Target, the ATP-dependent Clp protease adapter protein ClpS from Rhizobiaceae: MGNDDVTLTPKTITKPKLERPKLYKVILVNDDYTPREFVVLVLKAVFSMNEDASQRVMITAHKMGTCVVVVCARDIAETKAKEATDLAKEAGFPLLFQTEPEE

Starting design, an 82-residue minibinder: MSEEEKEKEKKKLLRILDKIKKKYYKILVKYWKEWMVASKNAKGDKDGEKVDRKYFGILDNELDKYEAAVNKEEEKFRKAVA

Predicted structure:
């Protein structure tokens, strides 16, 4: 009965058409060759992260294999992931940033 | 100012910022590589600490200069479209 009510409860029932942009995660992938200090530098330079946040992301990726760096629009996420990966490649490191949809 | 004029100013800003960023990335890689060489050649822990202070000091300064350059161009843009 009131499933379509103004209550605006979760519309497991009737969903308005949603046009929100799909967000993407930028993911730092740990490797055994890139120095930790370089990882922190890239996070600061490309993602505008402060020292503390950069250290936490780097440590998390080291411990867990990966860490989410930022969630943003697809084009921004892809651009920044490529910029960071290319910067590392230029410095001689295999450091990898990937993108994937946020569910 | 018309929306067309604002869009032209935004595109101009983006080109300038791209040049600043690319210049900074080259500087960053240059000093990182110099640090790697100097660190490898360092003689003992005290010499290594001196090398680290020198190069990470340079890298911090270059980051500050980069951020200032970006902020300056963004402020020019905001004034131009105000």
């Amino acid at each position: 009965m009131g499933n379509d009510d103004v209550t605006l409860t979760p519309k497991t029932i009737t969903k308005p058409k949603l046009e929100r942009p799909k967000l993407y995660k930028v993911i730092l992938v740990n490797d055994d060759y890139t120095p930790r200090e370089f990882v922190v530098l890239v996070l600061k330079a490309v993602f505008s992260m402060n020292e503390d946040a950069s250290q936490r992301v780097m440590i998390t990726a080291h411990k867990m294999g990966t860490c989410v760096v930022v969630v943003c629009a697809r084009d921004i996420a892809e651009t920044k992931a490529k910029e960071a990966t290319d910067l590392a490649k230029e410095a001689g490191f295999p450091l990898l940033f990937q993108t994937e949809p946020e569910e | 100012m018309s929306e067309e004029e604002k869009e032209k100013e935004k595109k101009k800003l983006l080109r300038i910022l791209d040049k600043i960023k690319k210049k900074y990335y080259k500087i960053l890689v240059k000093y990182w590589k110099e640090w790697m060489v100097a660190s490898k050649n360092a003689k003992g822990d005290k010499d290594g600490e001196k090398v680290d202070r020198k190069y990470f000091g340079i890298l911090d300064n270059e980051l500050d200069k980069y951020e200032a350059a970006v902020n300056k161009e963004e402020e020019k843009f905001r004034k131009a479209v105000a």

The site on ClpS is mostly helical. One stretch supplies E37, F38, L41, K44, A45 and V46, flanked by loop residues P35 and S48. Another supplies E83, A84, D86, L87, E90 and A91, followed by F93 in a loop. The binder faces this mixed nonpolar and charged surface with K21, Y24, Y25, L28, V29, W32, K33 and M36 on helix 1, and F56 and L63 on helix 2.

All structures and shifts in binding here come from computation, not measurement. Each mutant is made from, and compared with, the working design, meaning the best binder so far.

## Mutant 1: M36->I

Does M36->I make this binder stickier to the target?

Prediction: No, less sticky. M36 on helix 1 rests against target F93. Isoleucine is also nonpolar, but branches near the backbone and may fit less easily. The mutant cannot be placed reliably on ClpS, so this explanation is tentative.

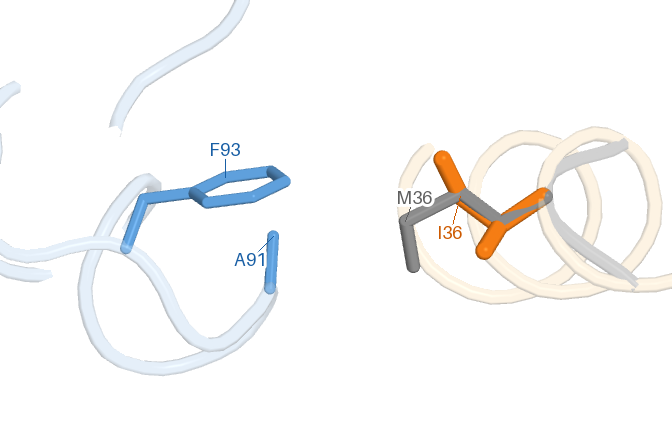
M36->I, overlaid on the earlier design's pose, with the old side chain gray, the new one orange, and target A91 and F93 blue. The close-ups each come from a single predicted structure, whose polar contacts are dashed; some don't hold up in repeat predictions, and the text doesn't count them.

## Mutant 2: V29->R/M36->L

Is V29->R/M36->L predicted to be the better binder?

Prediction: No, far worse. Binder V29 lies against target E90 and A91, and M36 against target F93. No dependable complex emerges once both are replaced. Arginine may be too bulky for valine's place, though either change could be responsible.

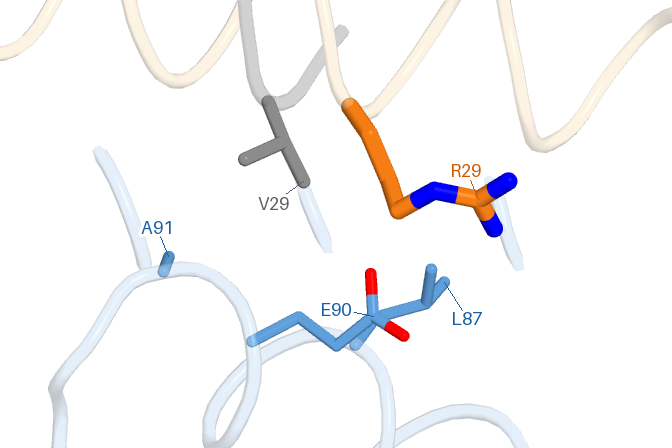
V29->R beside target L87, E90 and A91.

## Mutant 3: L28->F/V29->M

What happens to binding with L28->F/V29->M?

Prediction: It likely stays put, although the binder shifts. Position 28 moves from target L41 to A45, while position 29 trades target E90 for F38 and L87, keeping A91. Binder L63 gains target A45, but binder Y24 loses it, and Y25 loses target V46 and its hydrogen bond to E83. The larger side chains seem to rearrange the packing without net benefit, and neither is kept.

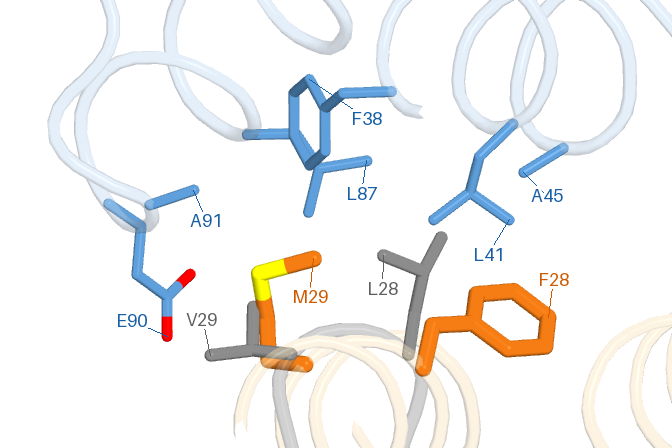
L28->F/V29->M with target F38, L41, A45, L87, E90 and A91, the old binder overlaid on the new pose.

## Mutant 4: K21->R

Does K21->R improve complementarity at the interface?

Prediction: Yes, modelled binding improves. On helix 1, arginine keeps lysine's packing and salt bridge with target E83, and its broad, flat charged group may pair better with the carboxylate. Binder L63 takes over target A45 from Y24, while Y25 loses its hydrogen bond to target E83 and M36 leaves target F93. These contacts alone do not explain the gain. K21->R enters the working design.

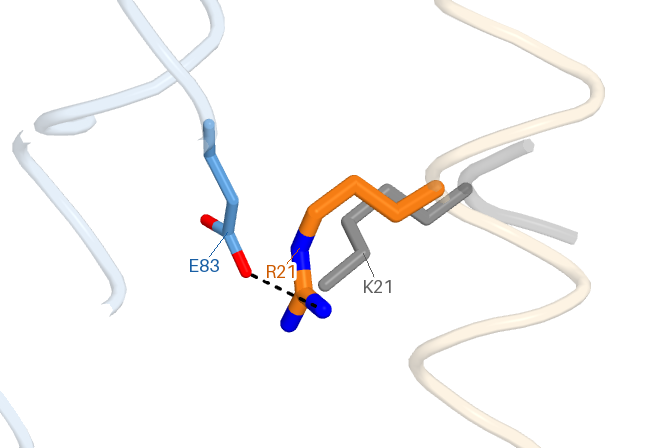
K21->R beside target E83.

## Mutant 5: D60->E/L63->I

Does D60->E/L63->I make the binder stickier?

Prediction: No, far less sticky. On helix 2, D60 forms a salt bridge with target K44, and L63 sits against target L41, K44 and A45. Both changes preserve chemical character, yet the mutant has no trustworthy placement. Altered reach or branching may matter, but the two effects cannot be separated.

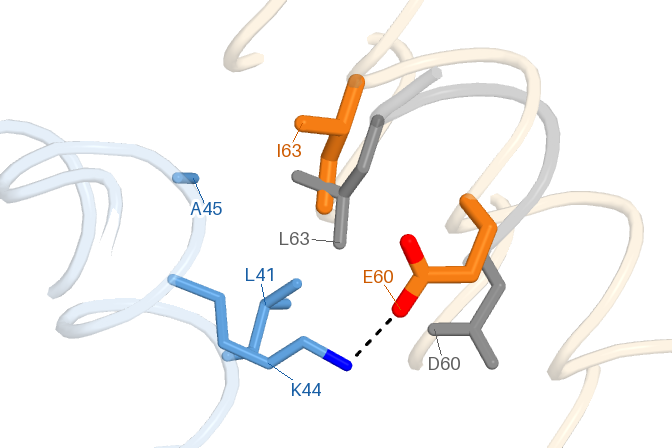
D60->E/L63->I with target L41, K44 and A45.

## Mutant 6: Y66->F

Is Y66->F expected to bind better?

Prediction: No, worse. Y66 on helix 2 only grazes target A45, and phenylalanine removes just its hydroxyl. That marginal contact does not explain the loss, and the mutant's position is too uncertain to help.

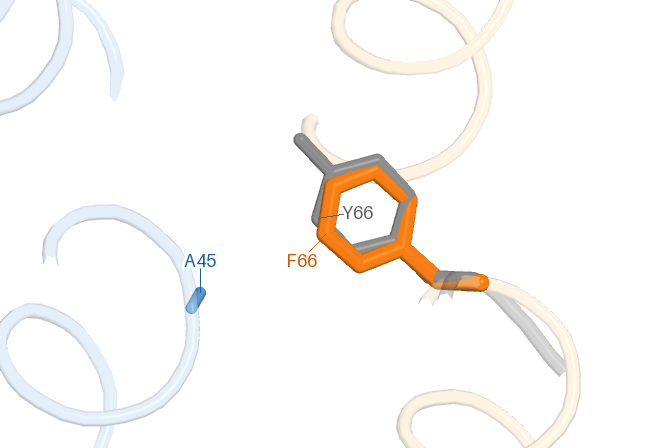
Y66->F near target A45, overlaid on the earlier design's pose.

## Mutant 7: V29->H

What happens to binding with V29->H?

Prediction: It likely drops sharply. Valine's fit against target E90 and A91 gives way to an unresolved binding arrangement. Since a mutant carrying methionine here holds its own, size alone seems an incomplete explanation. Histidine's rigid, polar ring may suit this spot poorly.

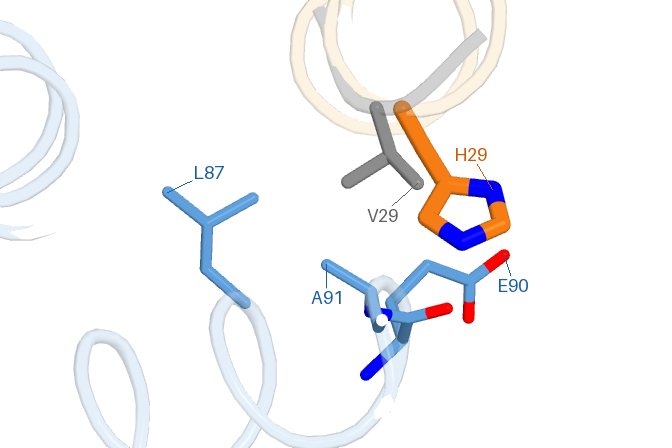
V29->H with target L87, E90 and A91, overlaid on the earlier design's pose.

## Mutant 8: Y25->K

Does Y25->K improve the fit to the target?

Prediction: No, computed binding worsens greatly. Y25 on helix 1 covers target L87, and the lysine mutant finds no convincing placement. A slender charged chain probably replaces the ring's packing poorly, despite the acidic target residues nearby.

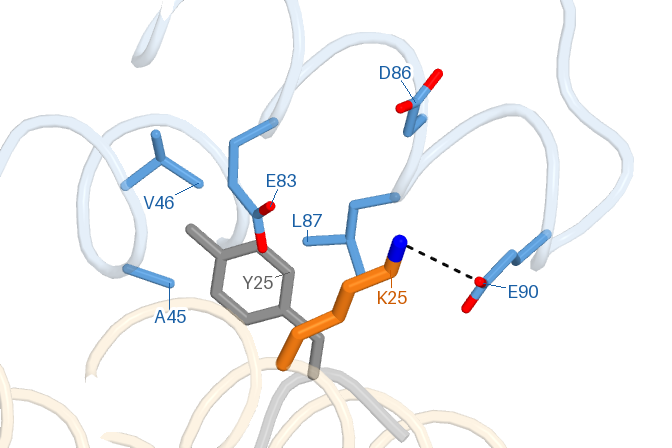
Y25->K among target A45, V46, E83, D86, L87 and E90.

## Mutant 9: Y25->I/W32->M

Does Y25->I/W32->M make the binder stickier?

Prediction: No, much less sticky. Binder Y25 meets target L87, while W32 spans target P35, E37, F38 and F93. The replacements stay nonpolar, but their contacts cannot be assigned reliably. Losing both broad rings may remove too much packing surface, though each one's share is unknown.

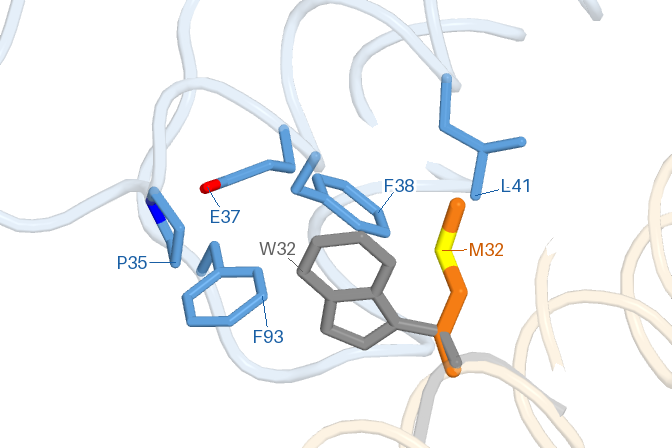
W32->M with target P35, E37, F38, L41 and F93, overlaid on the earlier design's pose.

## Mutant 10: K26->E/K33->L

Is K26->E/K33->L predicted to be the better binder?

Prediction: No, far worse. On helix 1, K26 only brushes target E90, and K33 lightly meets target E90 and A91. Such faint contacts explain little, and the mutant yields no credible complex. One possibility is electrostatic, since together the changes make the binder more negative beside an acidic stretch of ClpS.

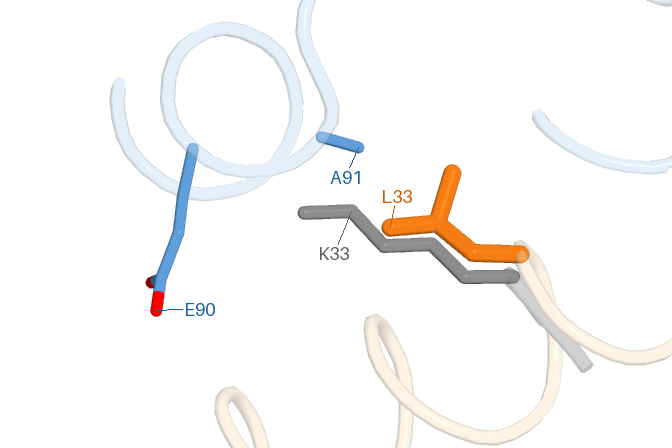
K33->L beside target E90 and A91.

## Mutant 11: E67->H

What happens to binding with E67->H?

Prediction: It likely goes up substantially. E67 on helix 2 has no lasting contact with ClpS. Histidine hydrogen-bonds to the backbone of target K44 and A45 and rests against A45, plausibly because it can donate a hydrogen bond where charged glutamate cannot. Binder Y25 also gains target D86 and a hydrogen bond to the E83 backbone, and binder W35 reaches target E37. E67->H joins K21->R in the working design.

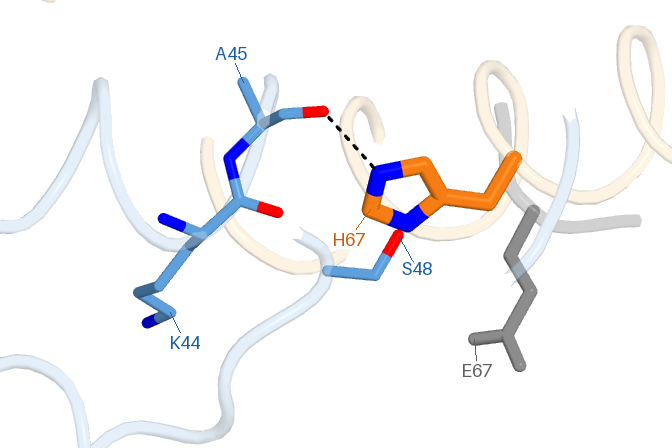
E67->H with target K44, A45 and S48.

## Mutant 12: V29->A/V70->A

Does V29->A/V70->A improve complementarity?

Prediction: No, modelled binding worsens. A29 still touches target E90 and A91, and position 70 on helix 2 has no regular target partner either way. Binder K26 and K33 pick up target E90, but Y25 loses its bond to the target E83 backbone, W32 leaves target L41, and W35 leaves target E37. Trimming either valine may loosen the surrounding fit.

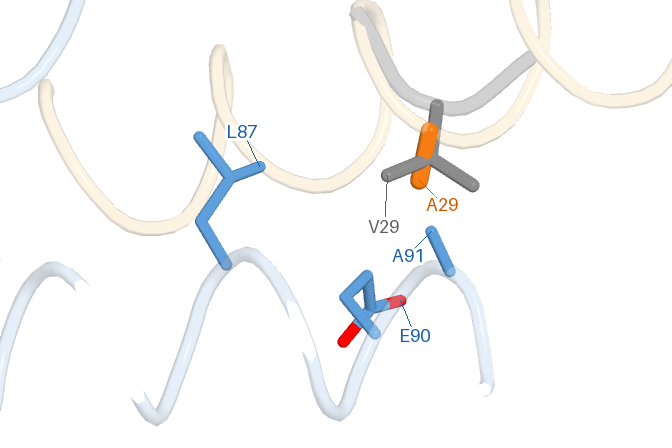
V29->A beside target L87, E90 and A91.

## Mutant 13: W32->F/L63->I

Does W32->F/L63->I make the binder stickier?

Prediction: Yes, stickier. In the working design W32 touches target P35, F38 and L41. Phenylalanine keeps these and adds E37 and F93, suggesting that the smaller ring settles better into this largely nonpolar patch. I63 retains leucine's contacts with target L41, K44 and A45. Binder M36 regains target F93, and H67 reaches target S48.

Both changes are carried forward, and neither can take sole credit. L63->I also appears in mutant 5, so that loss may reflect D60->E or the different background.

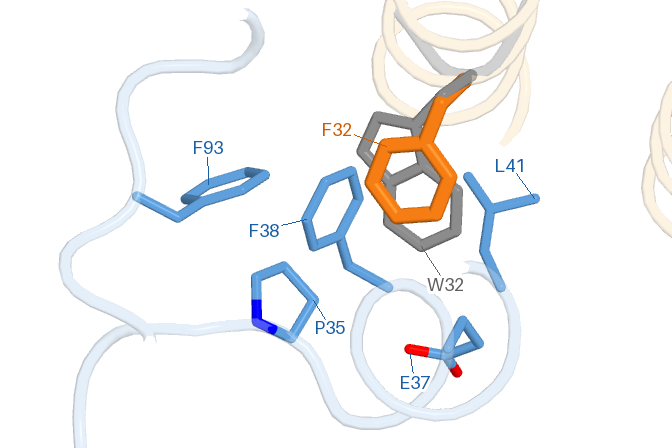
W32->F among target P35, E37, F38, L41 and F93.

## Mutant 14: M36->G

Is M36->G expected to bind better?

Prediction: No, comparably. Glycine gives up the contact with target F93, which binder F32 also covers. That contact appears dispensable here, so the earlier cost of isoleucine may come from its shape or from the design it sits in. M36 stays.

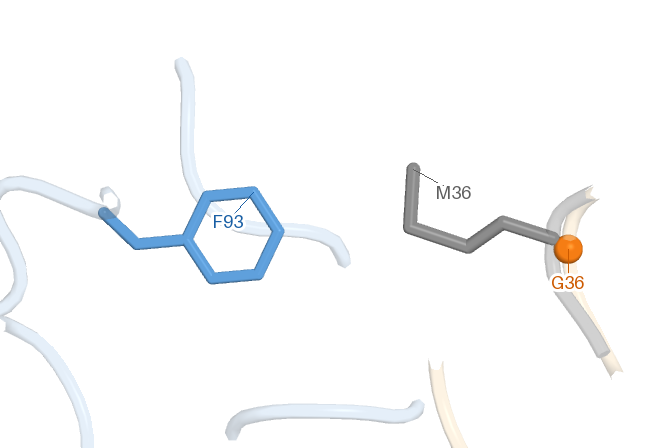
M36->G beside target F93.

## Mutant 15: I63->A

What happens to binding with I63->A?

Prediction: It likely falls steeply. Alanine no longer reaches target L41, K44 and A45. On the other helix, binder Y25 loses target E83 and D86, including its backbone hydrogen bond. Nonpolar bulk at 63 therefore seems to help seat both helices.

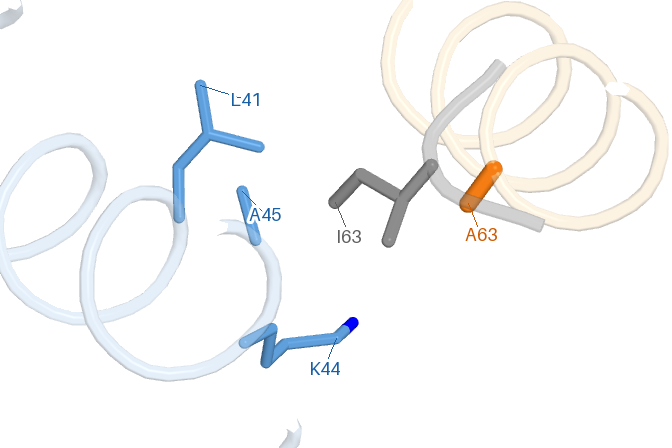
I63->A with target L41, K44 and A45.

## Mutant 16: Y25->R

Does Y25->R improve the fit to the target?

Prediction: No, computed binding is about unchanged. Arginine loses tyrosine's packing and backbone hydrogen bond at target E83, but keeps D86 and L87, adds E90 and forms a salt bridge with D86. Binder L59 gains target L41, and Y66 hydrogen-bonds to target E83. Arginine's flat end may replace a ring better than lysine can, although the lysine mutant has a different background. Y25 stays.

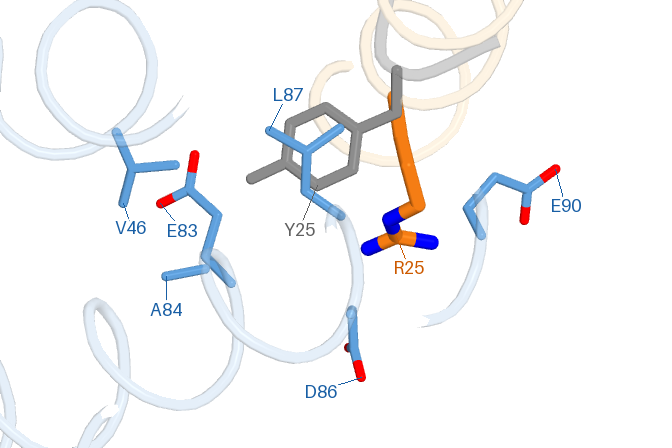
Y25->R among target V46, E83, A84, D86, L87 and E90.

## Mutant 17: F56->K

Does F56->K make the binder stickier?

Prediction: No, about equally sticky. This helix 2 position exchanges packing against target E37 for a salt bridge with target E51. Binder K26 pairs with target E90, and M36 moves from target F93 to E37. The exchanges may balance or simply matter little, and the change is not kept.

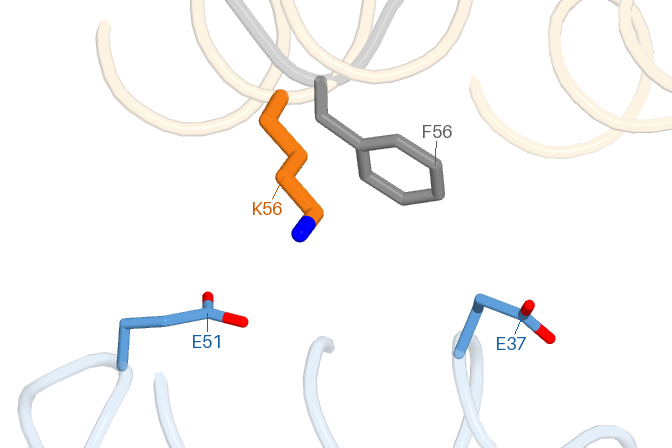
F56->K with target E37 and E51.

## Mutant 18: Y66->F

Is Y66->F predicted to give a better binder in the present working design?

Prediction: No, a comparable one. Either ring only skims target A45. The same change is unfavorable in mutant 6, so the interface now containing F32, I63 and H67 may be more forgiving. Y66 stays.

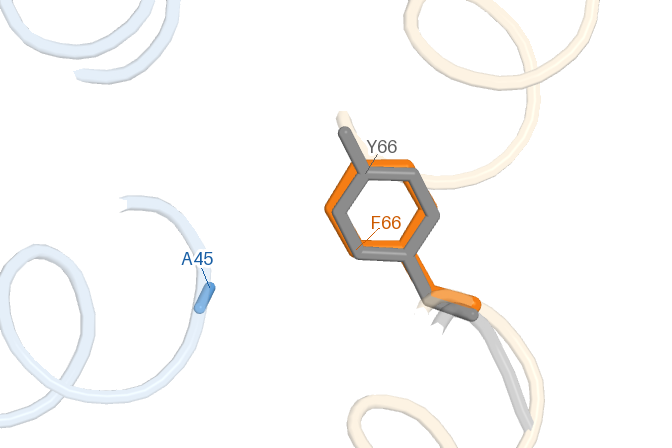
Y66->F beside target A45.

## Mutant 19: F56->P

What happens to binding with F56->P?

Prediction: It likely stays put. Proline drops the contact with target E37, while binder K26 gains a salt bridge to target E90 and M36 loses target F93. Proline often disturbs helices, yet no net cost appears here. As with lysine, the result suggests that the ring at 56 adds little. The working design is unchanged.

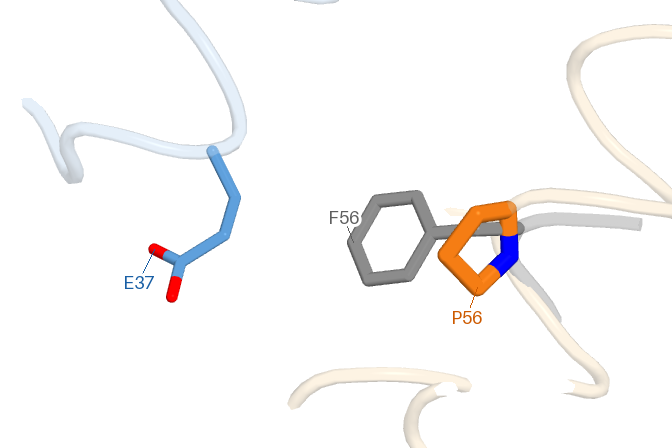
F56->P beside target E37.

## The resulting design

The best design overall carries K21->R/W32->F/L63->I/E67->H. It is predicted to bind far better than the start, and its interface is modelled with confidence.

Its sequence: MSEEEKEKEKKKLLRILDKIRKKYYKILVKYFKEWMVASKNAKGDKDGEKVDRKYFGILDNEIDKYHAAVNKEEEKFRKAVA

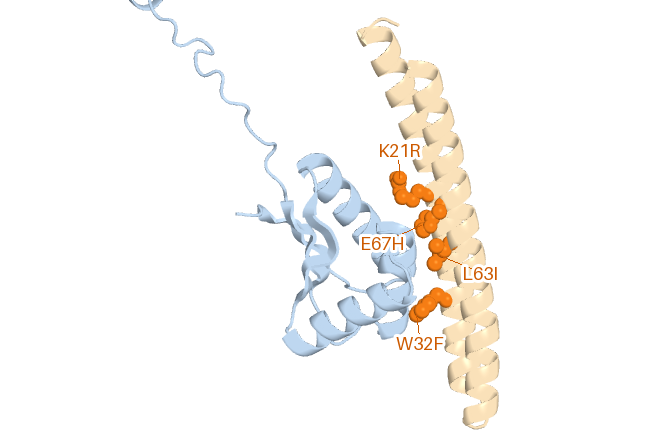
The whole final complex, with ClpS pale blue, the binder pale orange, and side chains that differ from the start as orange spheres.

## What ClpS wants from a binder

On helix 1, the predictions favor an aromatic ring at 32 against target P35, F38, L41 and F93, with phenylalanine doing best when paired with I63. They prefer arginine to lysine at 21, opposite target E83. Position 25 suits tyrosine or arginine lying across target D86 and L87, and 29 suits a medium-sized nonpolar residue such as valine beside target A91.

On helix 2, they favor isoleucine or leucine at 63 against target L41, K44 and A45, and histidine at 67 to hydrogen-bond with the target backbone at A45. The best design also retains aspartate at 60, paired with target K44.

The predictions argue against alanine at 63, histidine at 29, lysine at 25 and, less strongly, isoleucine at 36. They also discourage making positions 26 and 33 jointly more negative near target E90. Positions 36, 56 and 66 accept the changes tried in the final design, but 36 and 66 are sensitive in earlier ones, so tolerance is best checked again whenever the rest of the interface changes.